Scientist: How does a nanobody grip a site that mixes acidic side chains with exposed hydrocarbon and a basic patch? That is the problem this secreted protein poses.

The target sequence is: MPFRRLLTTALASTALALTSVGAVTVTATPAAAAPCGFYETSSDAYYNHCTSDGSRVVIHVRVALAPDYERCVGPGVTWLGSDEKIQGAHYVGRTC

The starting nanobody is: EVQLVESGGGLVQAGESLRLSCAASGSLSGVIEIGWYRQPPGKQREGVAAILKRGRLLYAESVKGRFAISKANAKNTVYLQMNSLRPEDTAVYYCKVLIGSTDYWGQGTQVTVSS

Structure prediction before any mutation:
């Protein structure tokens, strides 16, 4: 019974130094939330379908000097094309 | 609300020039596109030339080097200079303005190019 109490508290102190340095969590910075609906950058145009129910919606896409078109888009951000060609997009009032 | 009135159409010979005008009434604040479209006889309406965001110019391939779009802000007027006209340029020419999600169209002006 007395031999177990003489075992060594010395190993625990040096192990603590190894774990604290390796925990540089590069947390991926959350992407800034895109605005809902049509938005554009300096080079590209997007539509962000903000939904909580997983719905898919029909959008009307505006194209410079070419026929507009409709497309079905799911939740989240959809790339529509270059900013110079895409002039806008809006929900037409129906799901798909 | 914006109203658009086209003028300057007519009958011309191939190789001649014509200038179309589009006078706008109302505010052009927030304009995304100012453009010219045309509808040839028996065909769908097609884009010709546009002034886009940040003043960028875009032309249909069939008119590049022959047509020039411009605007006079003080007169609230958009022009289409049409040079080296060809019989295939025969169409009703429409002015269009896009503000937000709304298109505004003029009534059209006839251009006829005879050989």

Colleague: All structures and outcomes here are computed rather than measured, and numbering runs sequentially along each chain, not by an antibody scheme. Initially, the binder's CDR2 loop pairs with the target's Glu40, Asp83 and Glu84. Binder residues Tyr37, Ala50 and Leu58 gather around the target's Leu65, while CDR1 meets Gln87 and CDR3 meets Arg62. Each trial is compared with the reference, the best design so far.

Scientist: What does Ala50Ser do in the binder's CDR2?

Colleague: It is predicted to impair binding. Alanine rests against the target's Leu65, whereas serine yields no reliable pose. A hydroxyl may be poorly accommodated in that nonpolar spot.

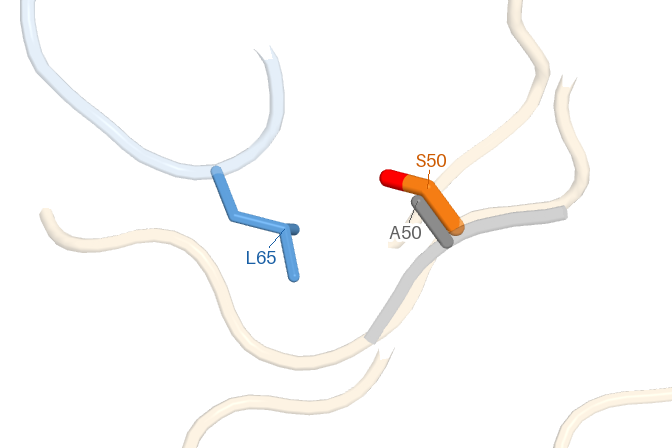
Ala50Ser beside target Leu65, with the old side chain gray, the new one orange and target residues blue. Throughout, dashed lines are the polar contacts of just the one model drawn; a bond that most other predictions lack is treated as absent in the text.

Scientist: And Ile32Lys/Arg56Lys/Leu58Tyr?

Colleague: The score is essentially level, so the reference stays. Lys32 only grazes the target's Gln87, and Lys56 loses arginine's salt bridge to Glu84. However, Tyr58 keeps the target's Leu65 and adds Lys85, and the binder's Glu33 gains a hydrogen bond to Gln87. Gains and losses may cancel.

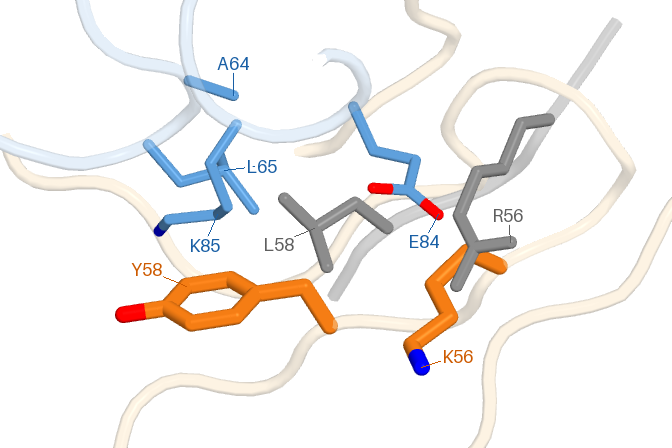
Leu58Tyr and Arg56Lys near target Ala64, Leu65, Glu84 and Lys85.

Scientist: How does Ser101Ile fare in CDR3?

Colleague: It comes out ahead in the prediction and becomes the reference. The hydrogen bond to the target's Arg62 uses the binder's backbone, so it survives. Isoleucine also lies against the target's His90, probably covering surface that serine is too small to reach.

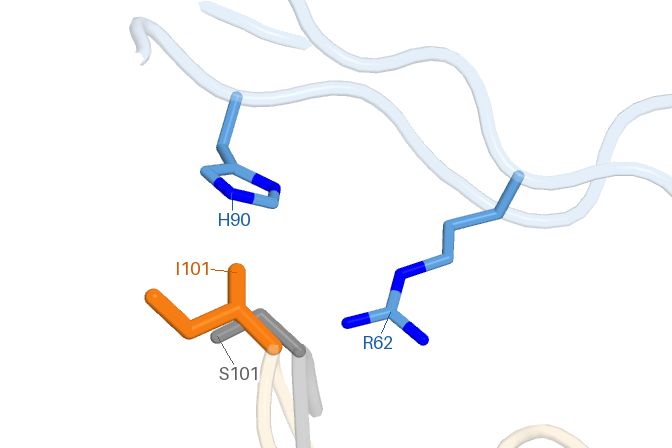
Ser101Ile with target Arg62 and His90.

Scientist: What about Leu52Trp in CDR2?

Colleague: That is inferior by the score. Leucine touches the target's Ala64 and Gln87, but tryptophan keeps only Gln87. The binder's Ile32, Ala50 and Leu58 lose packing too, suggesting that the large ring pushes the surfaces apart.

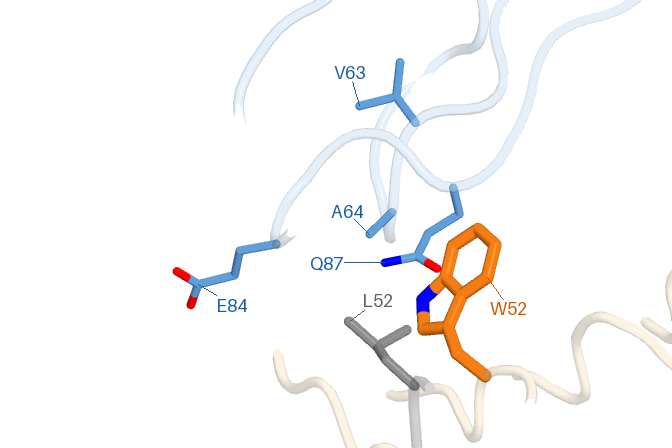
Leu52Trp among target Val63, Ala64, Glu84 and Gln87.

Scientist: And Leu58Lys, in the same loop?

Colleague: The predicted effect is positive, and it is carried forward. Lysine preserves the packing on the target's Ala64 and Leu65 and adds a salt bridge to Glu84. Its hydrocarbon stem can apparently stand in for leucine while its charged tip reaches the acid.

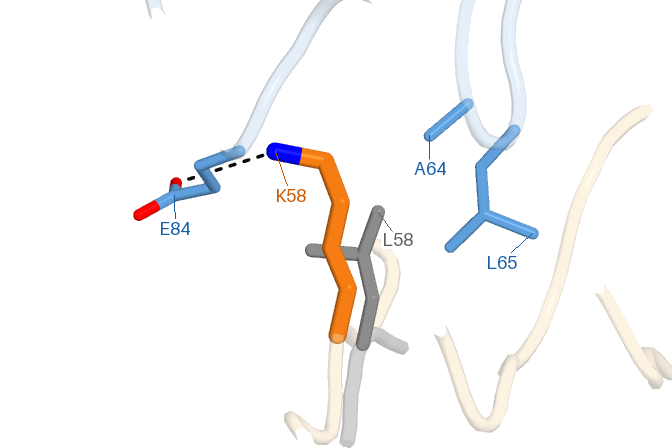
Leu58Lys with target Ala64, Leu65 and Glu84.

Scientist: What happens with Ser29Arg/Glu33Leu/Lys53Arg?

Colleague: This set is superior by the score, so all three join the reference. In CDR1, position 29 makes no lasting contact either way, while Leu33 settles on the target's Ala64, which glutamate only brushed. Arg53 retains the salt bridge to Glu40, and the binder's Leu52 shifts from Ala64 to Glu84. Replacing an acid with a nonpolar group plausibly suits this acidic site, but no single mutation can take the credit.

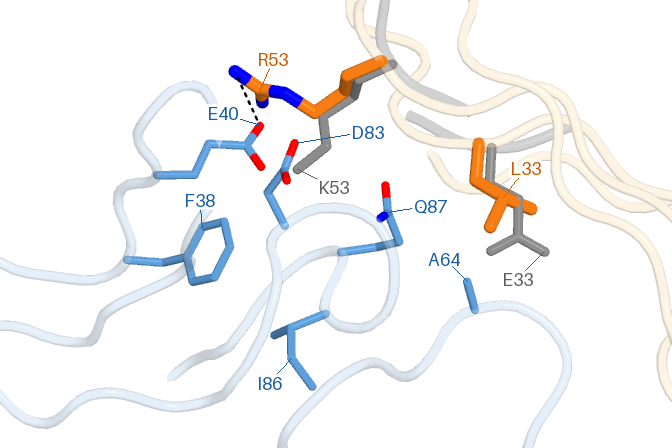
Lys53Arg and Glu33Leu near target Phe38, Glu40, Ala64, Asp83, Ile86 and Gln87.

Scientist: How does Ala50Lys compare?

Colleague: It comes out far behind in the prediction. Alanine's contact with the target's Leu65 gives way to an uncertain pose. A long, charged side chain probably cannot fit where a methyl group sits.

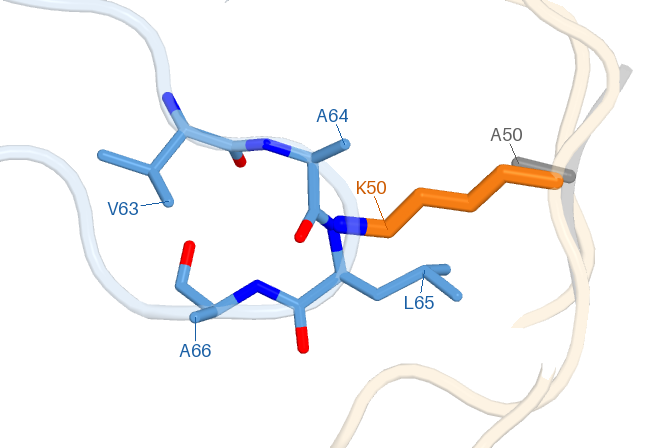
Ala50Lys laid onto the earlier design's pose, with target Val63, Ala64, Leu65 and Ala66.

Scientist: And Arg53Phe?

Colleague: The model makes that much less likely to bind. Arginine pairs with the target's Glu40, whereas phenylalanine merely skims Glu40 and Gln87. The ring seems to give up the charge pairing without finding useful packing.

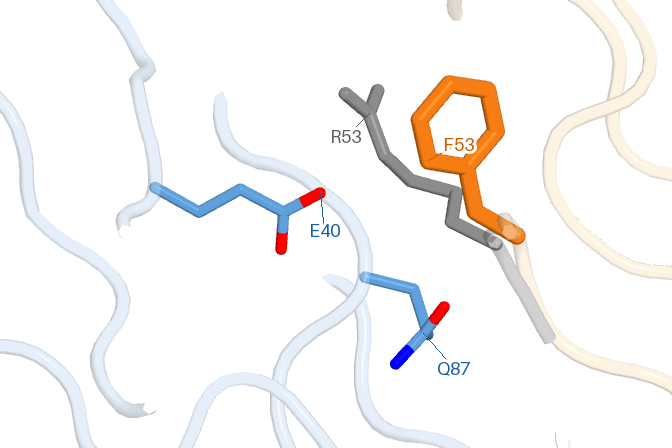
Arg53Phe with target Glu40 and Gln87.

Scientist: What does Leu52Ile do?

Colleague: Predicted binding is about unchanged, and leucine stays. Both isomers sit against the target's Glu84 and Gln87, so similar size and chemistry appear to suffice. The binder's Arg53 gains a backbone hydrogen bond to Gln87, without evident benefit.

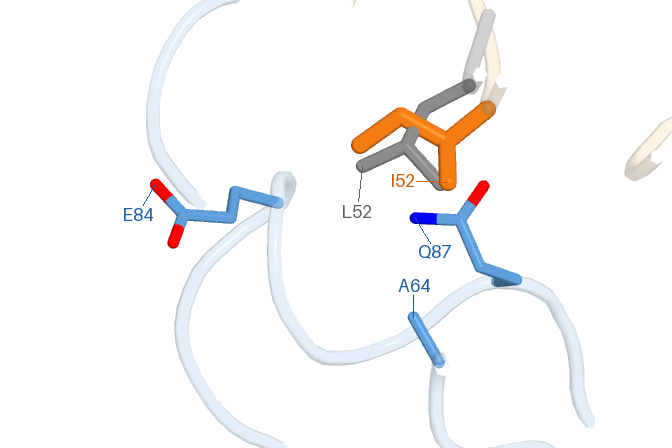
Leu52Ile with target Ala64, Glu84 and Gln87.

Scientist: What about the reversion Lys58Leu?

Colleague: It is predicted to impair binding. Lysine covers the target's Ala64 and Leu65, while leucine now covers only Leu65. The earlier salt bridge to Glu84 is not evident in this reference, so lysine's advantage may involve reach as well as charge.

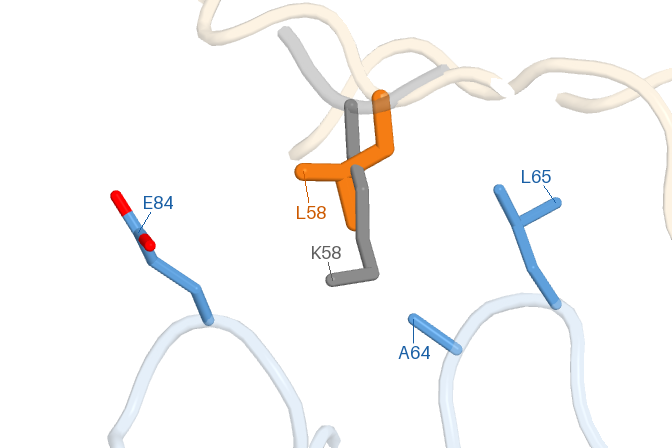
Lys58Leu near target Ala64, Leu65 and Glu84.

Scientist: And Ala50Phe?

Colleague: The predicted effect is strongly negative. Where alanine nestles against the target's Leu65, phenylalanine leaves no convincing pose, despite being nonpolar. Together with serine and lysine, this suggests that the position needs both small size and nonpolar character.

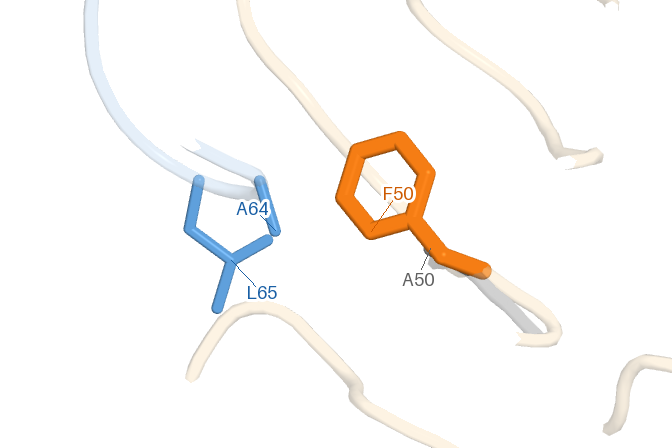
Ala50Phe beside target Ala64 and Leu65.

Scientist: How does Thr102Pro fare in CDR3?

Colleague: It is far inferior by the score. Threonine hardly touches the target's Arg62, and proline has no lasting contact. The binder's Tyr37 gains a hydrogen bond to the backbone of Leu65, while Leu52 loses Gln87. These changes hardly explain such a drop, though proline may distort the loop.

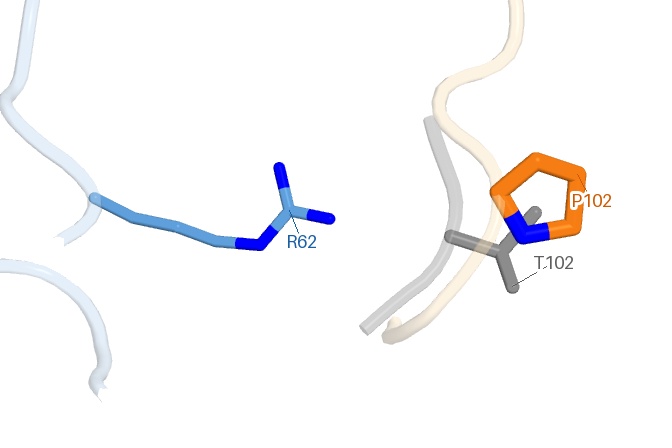
Thr102Pro near target Arg62.

Scientist: What about Ile32His/Tyr59Ile/Thr102Gln?

Colleague: That combination comes out well behind in the prediction. His32 loses most of isoleucine's contact with the target's Gln87. Positions 59 and 102 stay at the fringes of the target's Leu65 and Arg62, respectively. Lost packing may contribute, but the effects cannot be separated, and Lys32 gave up the same contact in a trial that came out level.

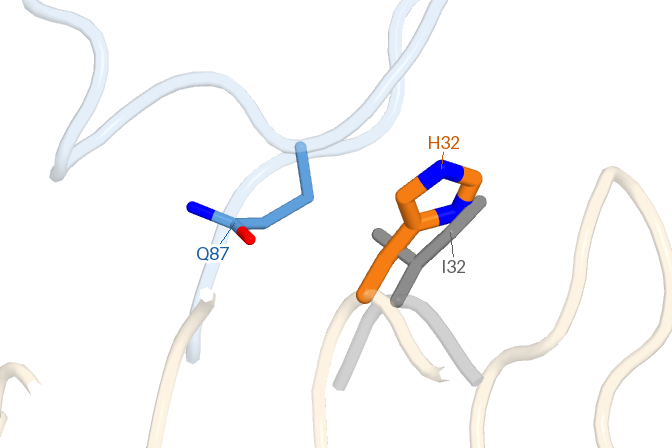
Ile32His beside target Gln87.

Scientist: And Arg53Thr?

Colleague: It is less likely to bind, by the model. The salt bridge to the target's Glu40 becomes a hydrogen bond, and the binder's Arg54 gains one to the backbone of Ser42. The penalty is smaller than with phenylalanine, suggesting that a neutral polar partner partly satisfies Glu40, although a positive one serves better.

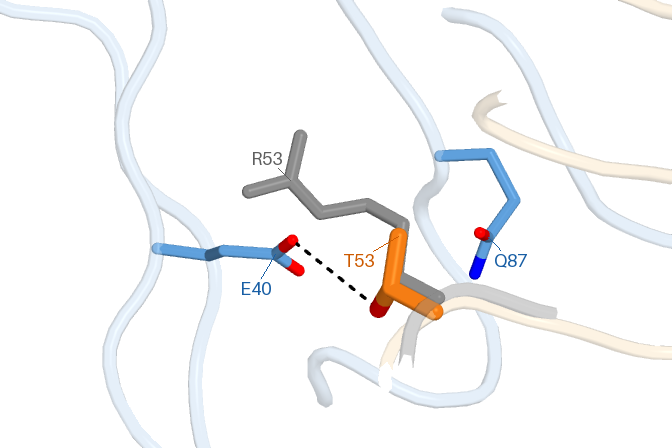
Arg53Thr with target Glu40 and Gln87.

Scientist: What happens with Leu52Pro/Arg54Glu/Asp103Gly?

Colleague: It is predicted to impair binding severely, and no dependable pose emerges. In the reference, Leu52 lies against the target's Glu84 and Gln87, Arg54 pairs with Asp83, and Asp103 pairs with Arg62, albeit near the like-charged Asp68. The mutations remove both salt bridges' partners, risk repelling Asp83 and may bend CDR2. Any of these could contribute.

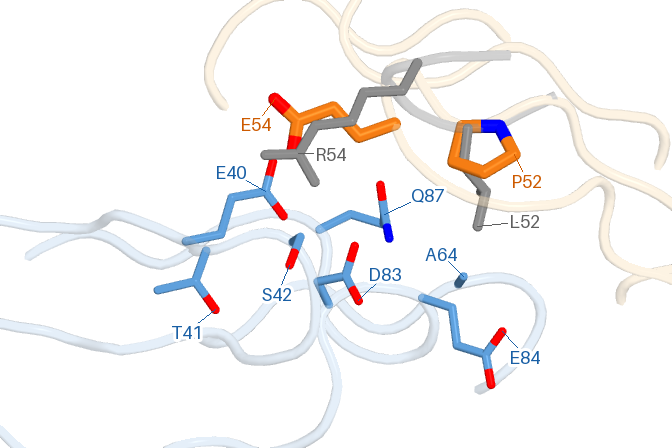
Arg54Glu and Leu52Pro laid onto the earlier design's pose, near target Glu40, Thr41, Ser42, Ala64, Asp83, Glu84 and Gln87.

Scientist: And Leu33Trp in CDR1?

Colleague: The predicted effect is large and negative. Leucine rests on the target's Ala64, but tryptophan moves to Gln87. The binder's Ile32 loses Gln87, Tyr37 loses Leu65, and Arg54 loses its salt bridge to Asp83. Arg53 gains a backbone hydrogen bond to Gln87, yet the bulky ring seems to disturb too much.

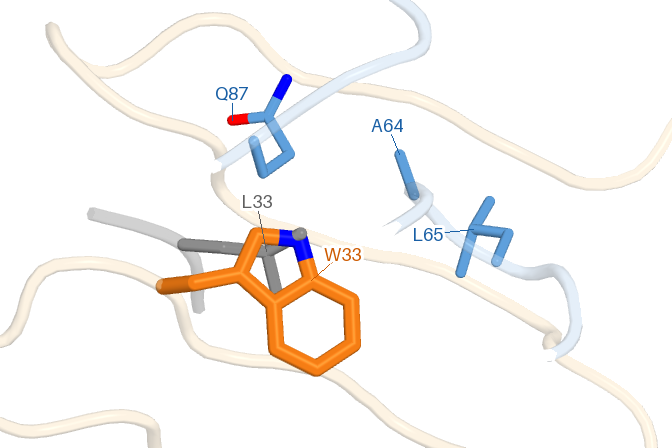
Leu33Trp with target Ala64, Leu65 and Gln87.

Scientist: Which design is best overall?

Colleague: The one carrying Ser29Arg/Glu33Leu/Lys53Arg/Leu58Lys/Ser101Ile. It comes out far ahead of the start in the prediction, with moderate confidence in its interface.

Its sequence is: EVQLVESGGGLVQAGESLRLSCAASGSLRGVILIGWYRQPPGKQREGVAAILRRGRLKYAESVKGRFAISKANAKNTVYLQMNSLRPEDTAVYYCKVLIGITDYWGQGTQVTVSS

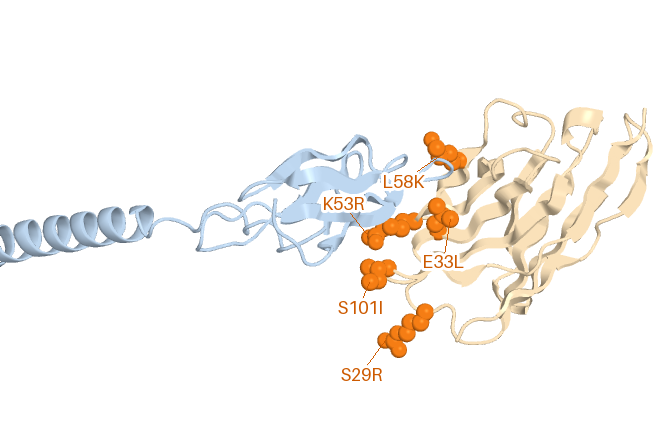
The whole final complex, with the target pale blue, the binder pale orange and side chains that differ from the start as orange spheres.

Scientist: So what does this target want from a binder?

Colleague: The predictions favor a close-fitting nonpolar center bordered by complementary charges. Around the target's Ala64 and Leu65, that means alanine at binder position 50, leucine at 33 and lysine at 58, alongside the framework's Tyr37. Position 52 takes leucine or isoleucine against Glu84 and Gln87, with Ile32 also meeting Gln87.

Binder position 53 favors a positive side chain facing Glu40. Arg54 and Arg56 both end up paired with Asp83, though neither is tested alone. In CDR3, Leu98, Asp103 and the backbone of residue 101 hold the target's Arg62, while isoleucine at 101 adds His90.

The predictions argue against polarity or bulk at 50, tryptophan at 33 or 52, loss of the positive charge at 53, and proline at 102.